Engineer: What surface does this 94-residue minibinder cover on its target, a pentapeptide repeat-containing protein from Fischerella thermalis?

Target: MNLSCANLRGLNLEYAHFEHANLQKADLSYTDMWCAALHSADLTGTDLSGAKLHEAVFYNANLSRANLSGAHLLDTHFDYANLTEANFRHSPNLRRKRKTS

Starting binder: EEIPEVFVSSPDLGKKLGEPLEEPEDFFEALEEIKNSKNFMLALFDEDGIASSVNAKNPEEAKEFYEKILEEAKKAKSVKELVERVKKLIKELQ

Predicted complex (target, then binder):
């Protein structure tokens, strides 16, 4: 599926299937993408700012230079994704174990 | 500015591991999780929230990248220097 440069801003895309999709430079800002499937998608330069990505799967996706600023990333799967130069500023953190004393 | 973070992933982990880097030791703890992995991903998030990532796709790359990252990180005296050094190395490994 070719959605390069598509404007999808603000859409409800829960459980959407974008496996292997071309989403280069698409606008997915402020979308709801709960449990969306994006494995092996090309998301180079994609705008995901403010997106709700809880439980979304980006296995082996290319997110280089993507904007994930302000995105909500609880339990988001980035295994083997290319994240080089992607912007995660002000995103809720990837799921991690906090050390406590 | 944000606290730098490191994320590691490998088949042996079972869970994602993300760690804020308040001290250099936090980075070395994350590296320990992939020390013996046959492949892995490592992502580093700097103070501006910008990621740098590298995938070691086979055991030869995993051993080489792990050792190079460890040796470069050991030279750093602060988290800021560690992040700068490892980011530069990651660009060379791609």
């Amino acid at each position: 599926m070719n959605l390069s440069c598509a404007n999808l801003r603000g859409l409800n895309l829960e459980y959407a299937h974008f496996e292997h999709a071309n989403l280069q430079k698409a606008d997915l800002s402020y979308t709801d993408m709960w449990c969306a499937a994006l494995h092996s998608a090309d998301l180079t330069g994609t705008d995901l700012s403010g997106a709700k990505l809880h439980e979304a799967v980006f296995y082996n996706a290319n997110l280089s230079r993507a904007n994930l600023s302000g995105a909500h990333l609880l339990d988001t799967h980035f295994d083997y994704a290319n994240l080089t130069e992607a912007n995660f500023r002000h995103s809720p953190n990837l799921r991690r174990k906090r050390k406590t004393s | 500015e944000e606290i730098p973070e490191v994320f590691v992933s490998s088949p042996d982990l079972g869970k994602k591991l993300g760690e804020p880097l308040e001290e250099p030791e936090d980075f070395f703890e994350a590296l320990e999780e992939i020390k013996n992995s046959k492949n892995f991903m490592l992502a580093l998030f700097d103070e501006d929230g910008i990621a740098s990532s590298v995938n070691a796709k086979n055991p030869e790359e995993a051993k080489e990248f792990y050792e190079k990252i460890l040796e470069e990180a050991k030279k750093a005296k602060s988290v800021k220097e560690l992040v700068e050094r490892v980011k530069k190395l990651i660009k060379e490994l791609q």

Analyst: It covers a short strand and the neighbouring loops. Binder strand 4 pairs with the backbone of target E85, A86 and F88, while strand 3 lies against target Y80, L83, F88 and L94. Every structure and binding outcome here is a prediction, with no measurement behind it. Each variant is compared with the parent sequence, the best design so far.

Engineer: With K to L at position 16 and I to L at position 50, does the binder become less sticky?

Analyst: Yes, it is predicted to be less sticky. Binder K16 rests on target H77, and binder I50 on target E85 and N87. The variant cannot be placed reliably, and either swap could be responsible.

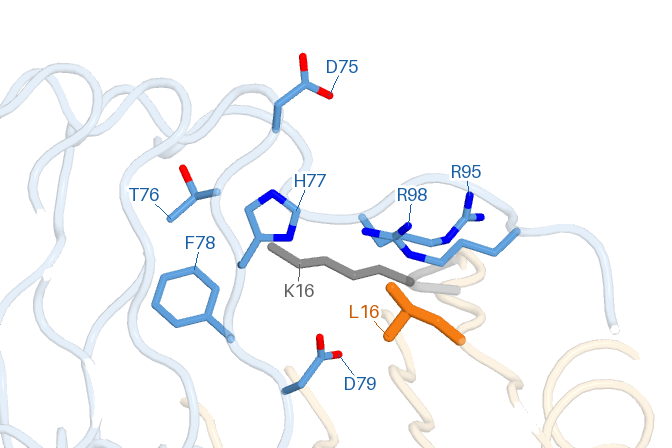
K to L at position 16, old side chain gray and new orange, with target residues including H77 and D79 in blue. Each close-up shows one of several predicted models, with close polar atoms joined by dashes; a bond that most other predictions lack is treated as absent in the text.

Engineer: Does M to Y at position 41 leave affinity intact?

Analyst: Yes, predicted affinity is intact. On strand 3, methionine touches target D79, Y80 and L83. Tyrosine trades L83 for target A81 and hydrogen-bonds to the backbone of target F78 and A81. Elsewhere, a salt bridge to target E85 forms and a bond to target T84 goes, so gains and losses may cancel.

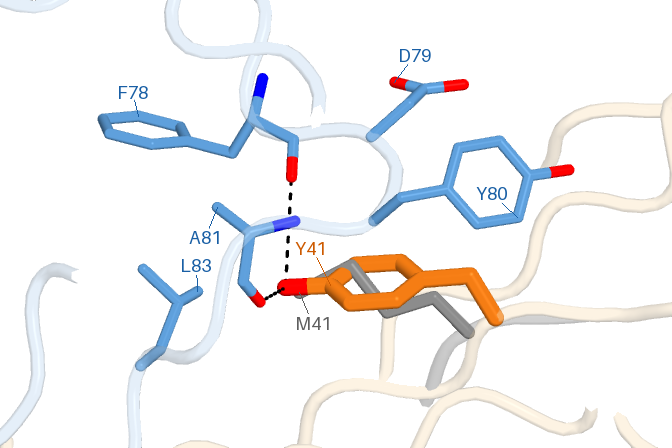
M to Y at position 41, with target F78 to A81 and L83.

Engineer: With F to W at position 45, does the binder hold on any differently?

Analyst: Not really; the modelled hold is about the same. Either ring reaches from strand 3 to target F88 and L94, suggesting that extra bulk fits but adds little.

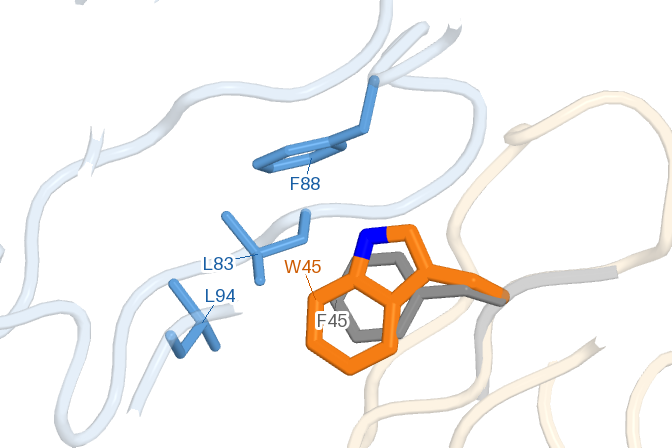
F to W at position 45, with target L83, F88 and L94.

Engineer: Give a verdict on P to I at position 11: tighter, looser or the same?

Analyst: Looser, in the prediction. The loop proline grazes target Y80, whereas isoleucine finds no lasting contact. Binder E2 and S9 lose their hydrogen bonds to target H90 and D79, perhaps because proline's rigidity helps position the binder.

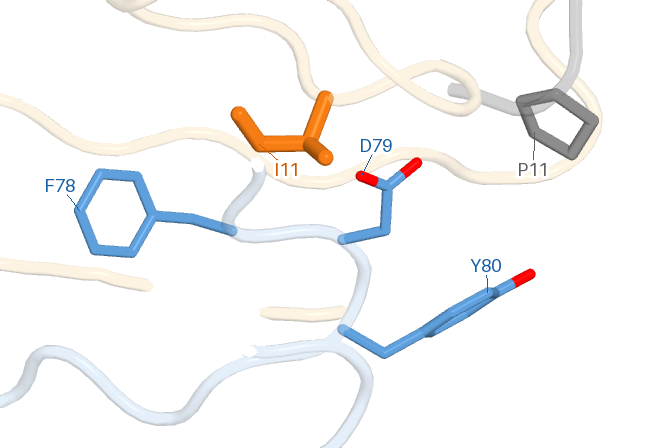
P to I at position 11, the old binder overlaid on the new pose, with target F78, D79 and Y80.

Engineer: Do F to E at position 40 and S to D at position 52 weaken the interaction?

Analyst: Yes, the computed interaction weakens. The original strand residues only brush target Y80 and T84, respectively, and the variant has no dependable placement. Added negative charge near target E85 may be unfavorable.

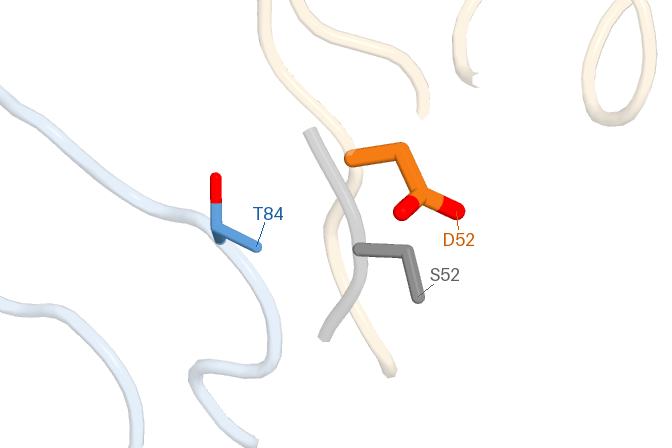
S to D at position 52, with target T84.

Engineer: Is the binder less sticky with E to D at position 5 and D to E at position 26?

Analyst: Yes, less sticky, by prediction. Binder E5, on strand 1, skims target N93 and R96, while binder D26, on helix 1, has no stable contact. The variant's position is uncertain, and these contacts do not explain the drop.

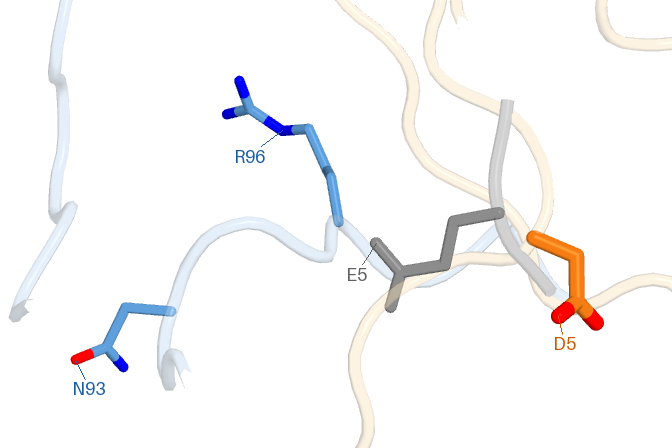
E to D at position 5, with target N93 and R96.

Engineer: Does affinity survive N to Q at position 39 and A to R at position 51?

Analyst: No, predicted affinity drops sharply. Binder N39 hydrogen-bonds from a loop to target Y80. Binder A51 sits in the paired strand against target L83 and F88, where a long, charged arginine plausibly cannot fit. No convincing complex emerges, and neither swap is isolated.

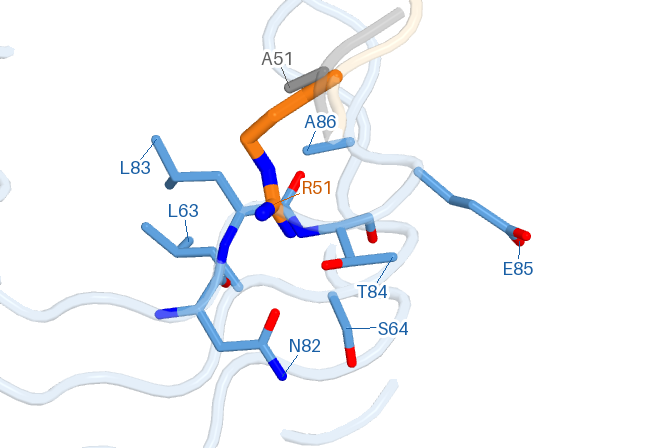
A to R at position 51, overlaid on the parent's pose, with target L83, E85 and A86.

Engineer: Does G to E at position 18 change the binder's hold?

Analyst: Not really; the expected hold is much as before. Glycine on strand 2 grazes target R95 and R96, while glutamate leans on target L94. Binder K16 also gains a salt bridge to target D79, without evident benefit.

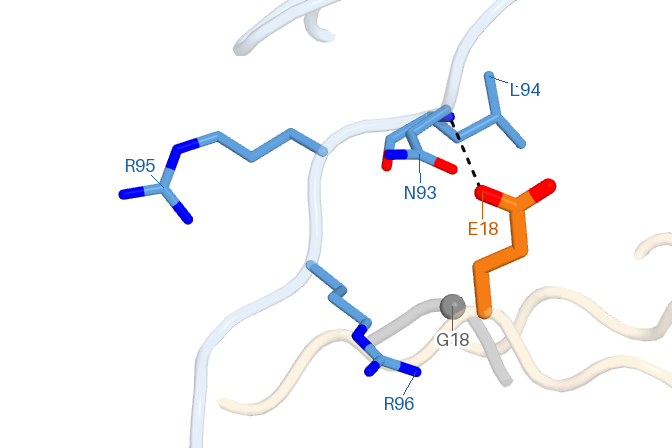
G to E at position 18, with target N93 to R96.

Engineer: Tighter, looser or the same for M to R at position 41?

Analyst: Far looser, as modelled. Methionine's packing against target D79, Y80 and L83 gives way to an uncertain arrangement. Since bulky tyrosine is tolerated, partly burying a charge seems a likelier problem than size.

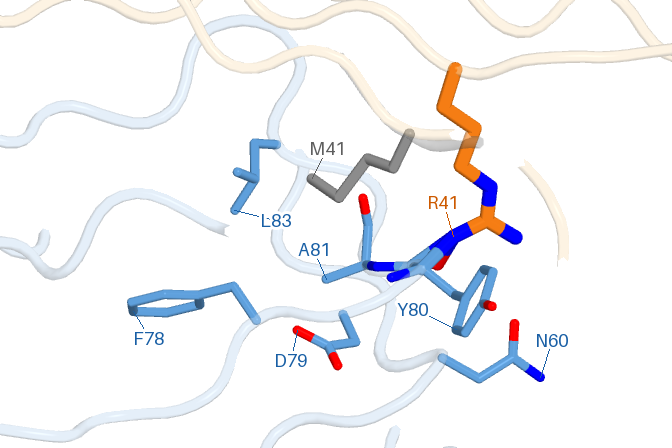
M to R at position 41, with target D79, Y80 and L83.

Engineer: Do N to S at position 39 and A to D at position 43 weaken the interaction?

Analyst: Yes, the predicted interaction weakens greatly, leaving no trustworthy pose. Serine may be too short for asparagine's bond to target Y80. Alternatively, aspartate on strand 3 may press a charge against hydrophobic target L83, which alanine only brushes.

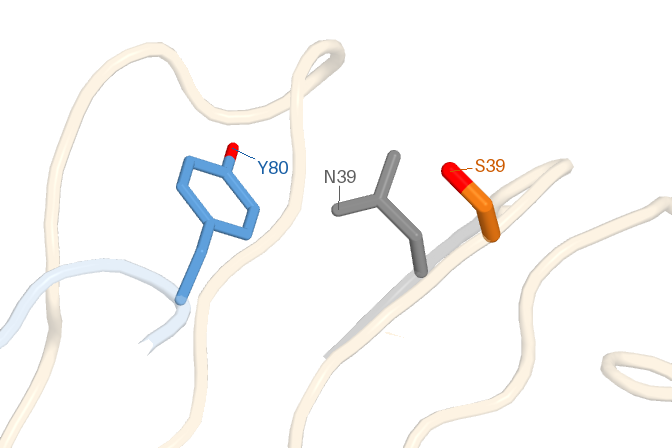
N to S at position 39, with target Y80.

Engineer: With E to Q at position 2 and A to V at position 51, is the binder less sticky?

Analyst: Yes, it is computed to be far less sticky. Binder E2 touches target R89 and bonds to the backbone of target H90; the variant's contacts are unresolved. Valine, like arginine, may crowd target L83 and F88, though both come with a second swap.

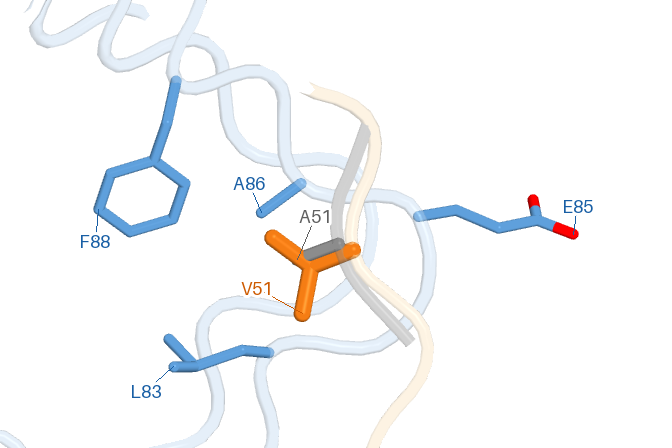
A to V at position 51, with target L83, E85, A86 and F88.

Engineer: Do I to L at position 3 and S to N at position 53 leave affinity unchanged?

Analyst: No, predicted affinity actually increases, and this becomes the parent sequence. Neither loop residue at position 3 makes steady contact. On strand 4, asparagine keeps serine's bond to the backbone of target L83, gives up target T84 and reaches the backbone of target A81, as binder N55 now does too. Amides suit exposed backbone, which may explain the gain, though the swaps are not separated.

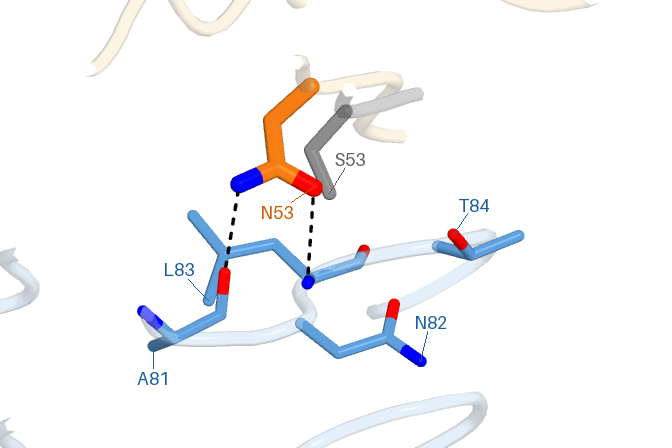
S to N at position 53, with target A81 to T84.

Engineer: With S to N at position 52, does the binder hold on differently?

Analyst: Yes, it is predicted to hold on better, and the swap joins the parent sequence. Serine has no consistent partner, whereas the longer asparagine hydrogen-bonds to target E85. That neutral donor apparently outweighs the lost packing between binder A51 and target L83.

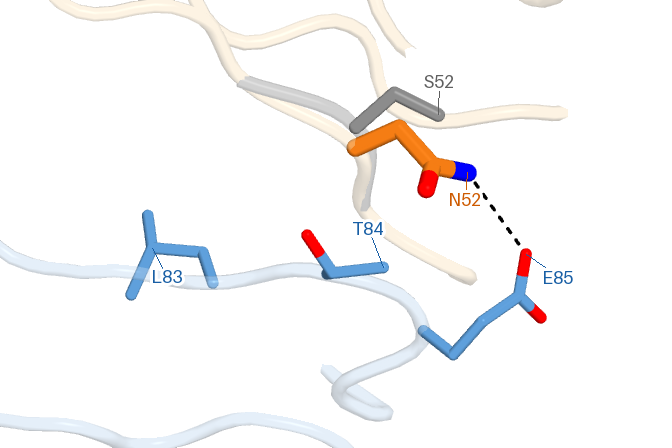
S to N at position 52, with target L83, T84 and E85.

Engineer: What is the verdict on E to Y at position 19 and D to P at position 48?

Analyst: About the same computed binding, so the parent sequence stays. Tyrosine on strand 2 just reaches target K97, where glutamate has no regular contact. The loop proline forfeits aspartate's salt bridge to target R89, and binder N52 loses target E85. New packing of binder M41 on target L83 may compensate.

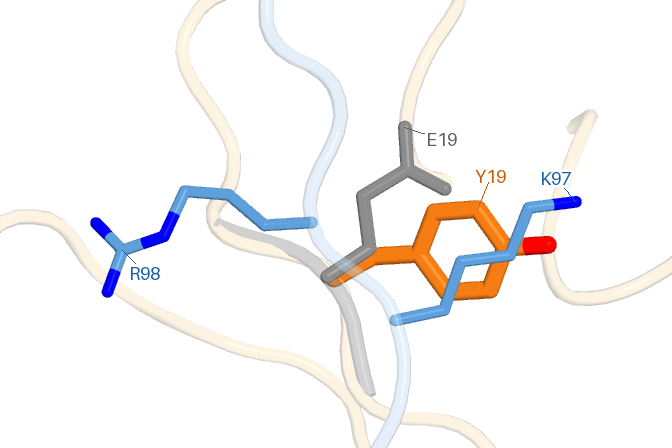
E to Y at position 19, with target K97 and R98.

Engineer: Do N to L at position 52 and N to V at position 55 weaken the interaction?

Analyst: Yes, the modelled interaction is much weaker. Leucine rests on target T84 and valine on target Y80, but neither side chain can replace the hydrogen bonds to target E85 and the A81 backbone. Binder K91 also loses its salt bridge to target E85. Packing seems a poor substitute here.

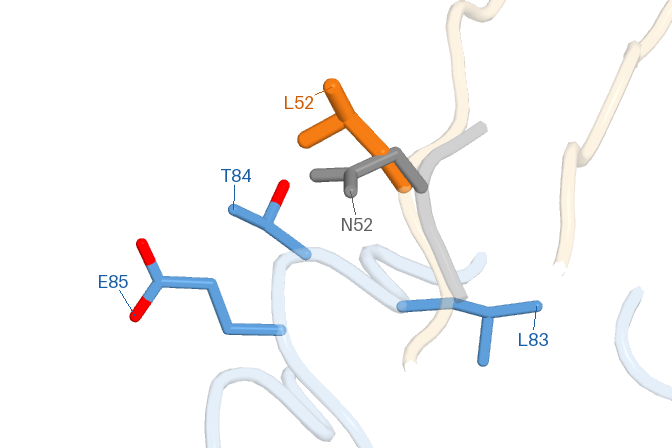
N to L at position 52, with target L83, T84 and E85.

Engineer: With E to K at position 29 and F to I at position 45, does the binder become less sticky?

Analyst: No, it is predicted to become stickier, and both swaps are kept. Position 29, on helix 1, has no persistent contact either way. Isoleucine retains target F88 but loses target L94, while binder E2 gains packing on target H90. These contacts do not clearly explain the improvement.

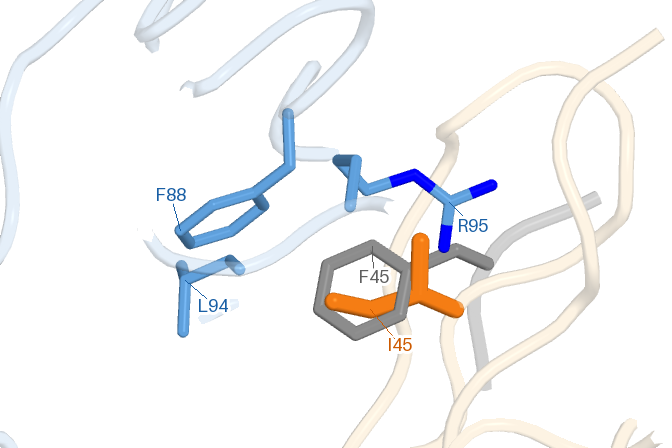
F to I at position 45, with target F88, L94 and R95.

Engineer: Which design comes out best overall?

Analyst: That one, carrying binder L3, K29, I45, N52 and N53. It is predicted to bind far better than the start.

Final binder: EELPEVFVSSPDLGKKLGEPLEEPEDFFKALEEIKNSKNFMLALIDEDGIANNVNAKNPEEAKEFYEKILEEAKKAKSVKELVERVKKLIKELQ

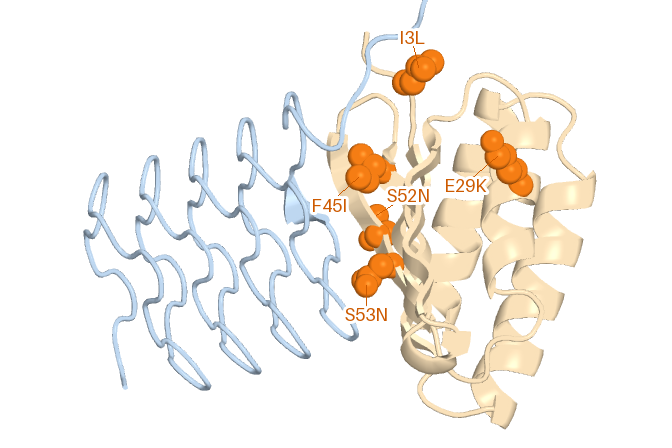
The final complex, target pale blue and binder pale orange, with changed side chains as orange spheres.

Engineer: What does this target want from a binder?

Analyst: The predictions favor a strand that pairs with target E85, A86 and F88 through binder G49 and A51, with position 51 probably best kept small. They favor asparagines at binder positions 52, 53 and 55, bonding to target E85 and the backbone of target Y80, A81 and L83. Behind that strand, they favor methionine or tyrosine at 41 and a hydrophobic residue at 45 against target F88, with binder P11 and N39 retained.

They disfavor arginine at binder position 41 and isoleucine at 11. Less certainly, because those swaps come paired, they argue against bulk at 51, acids at 40, 43 or 52, and hydrophobic replacements for the amides at 52 and 55.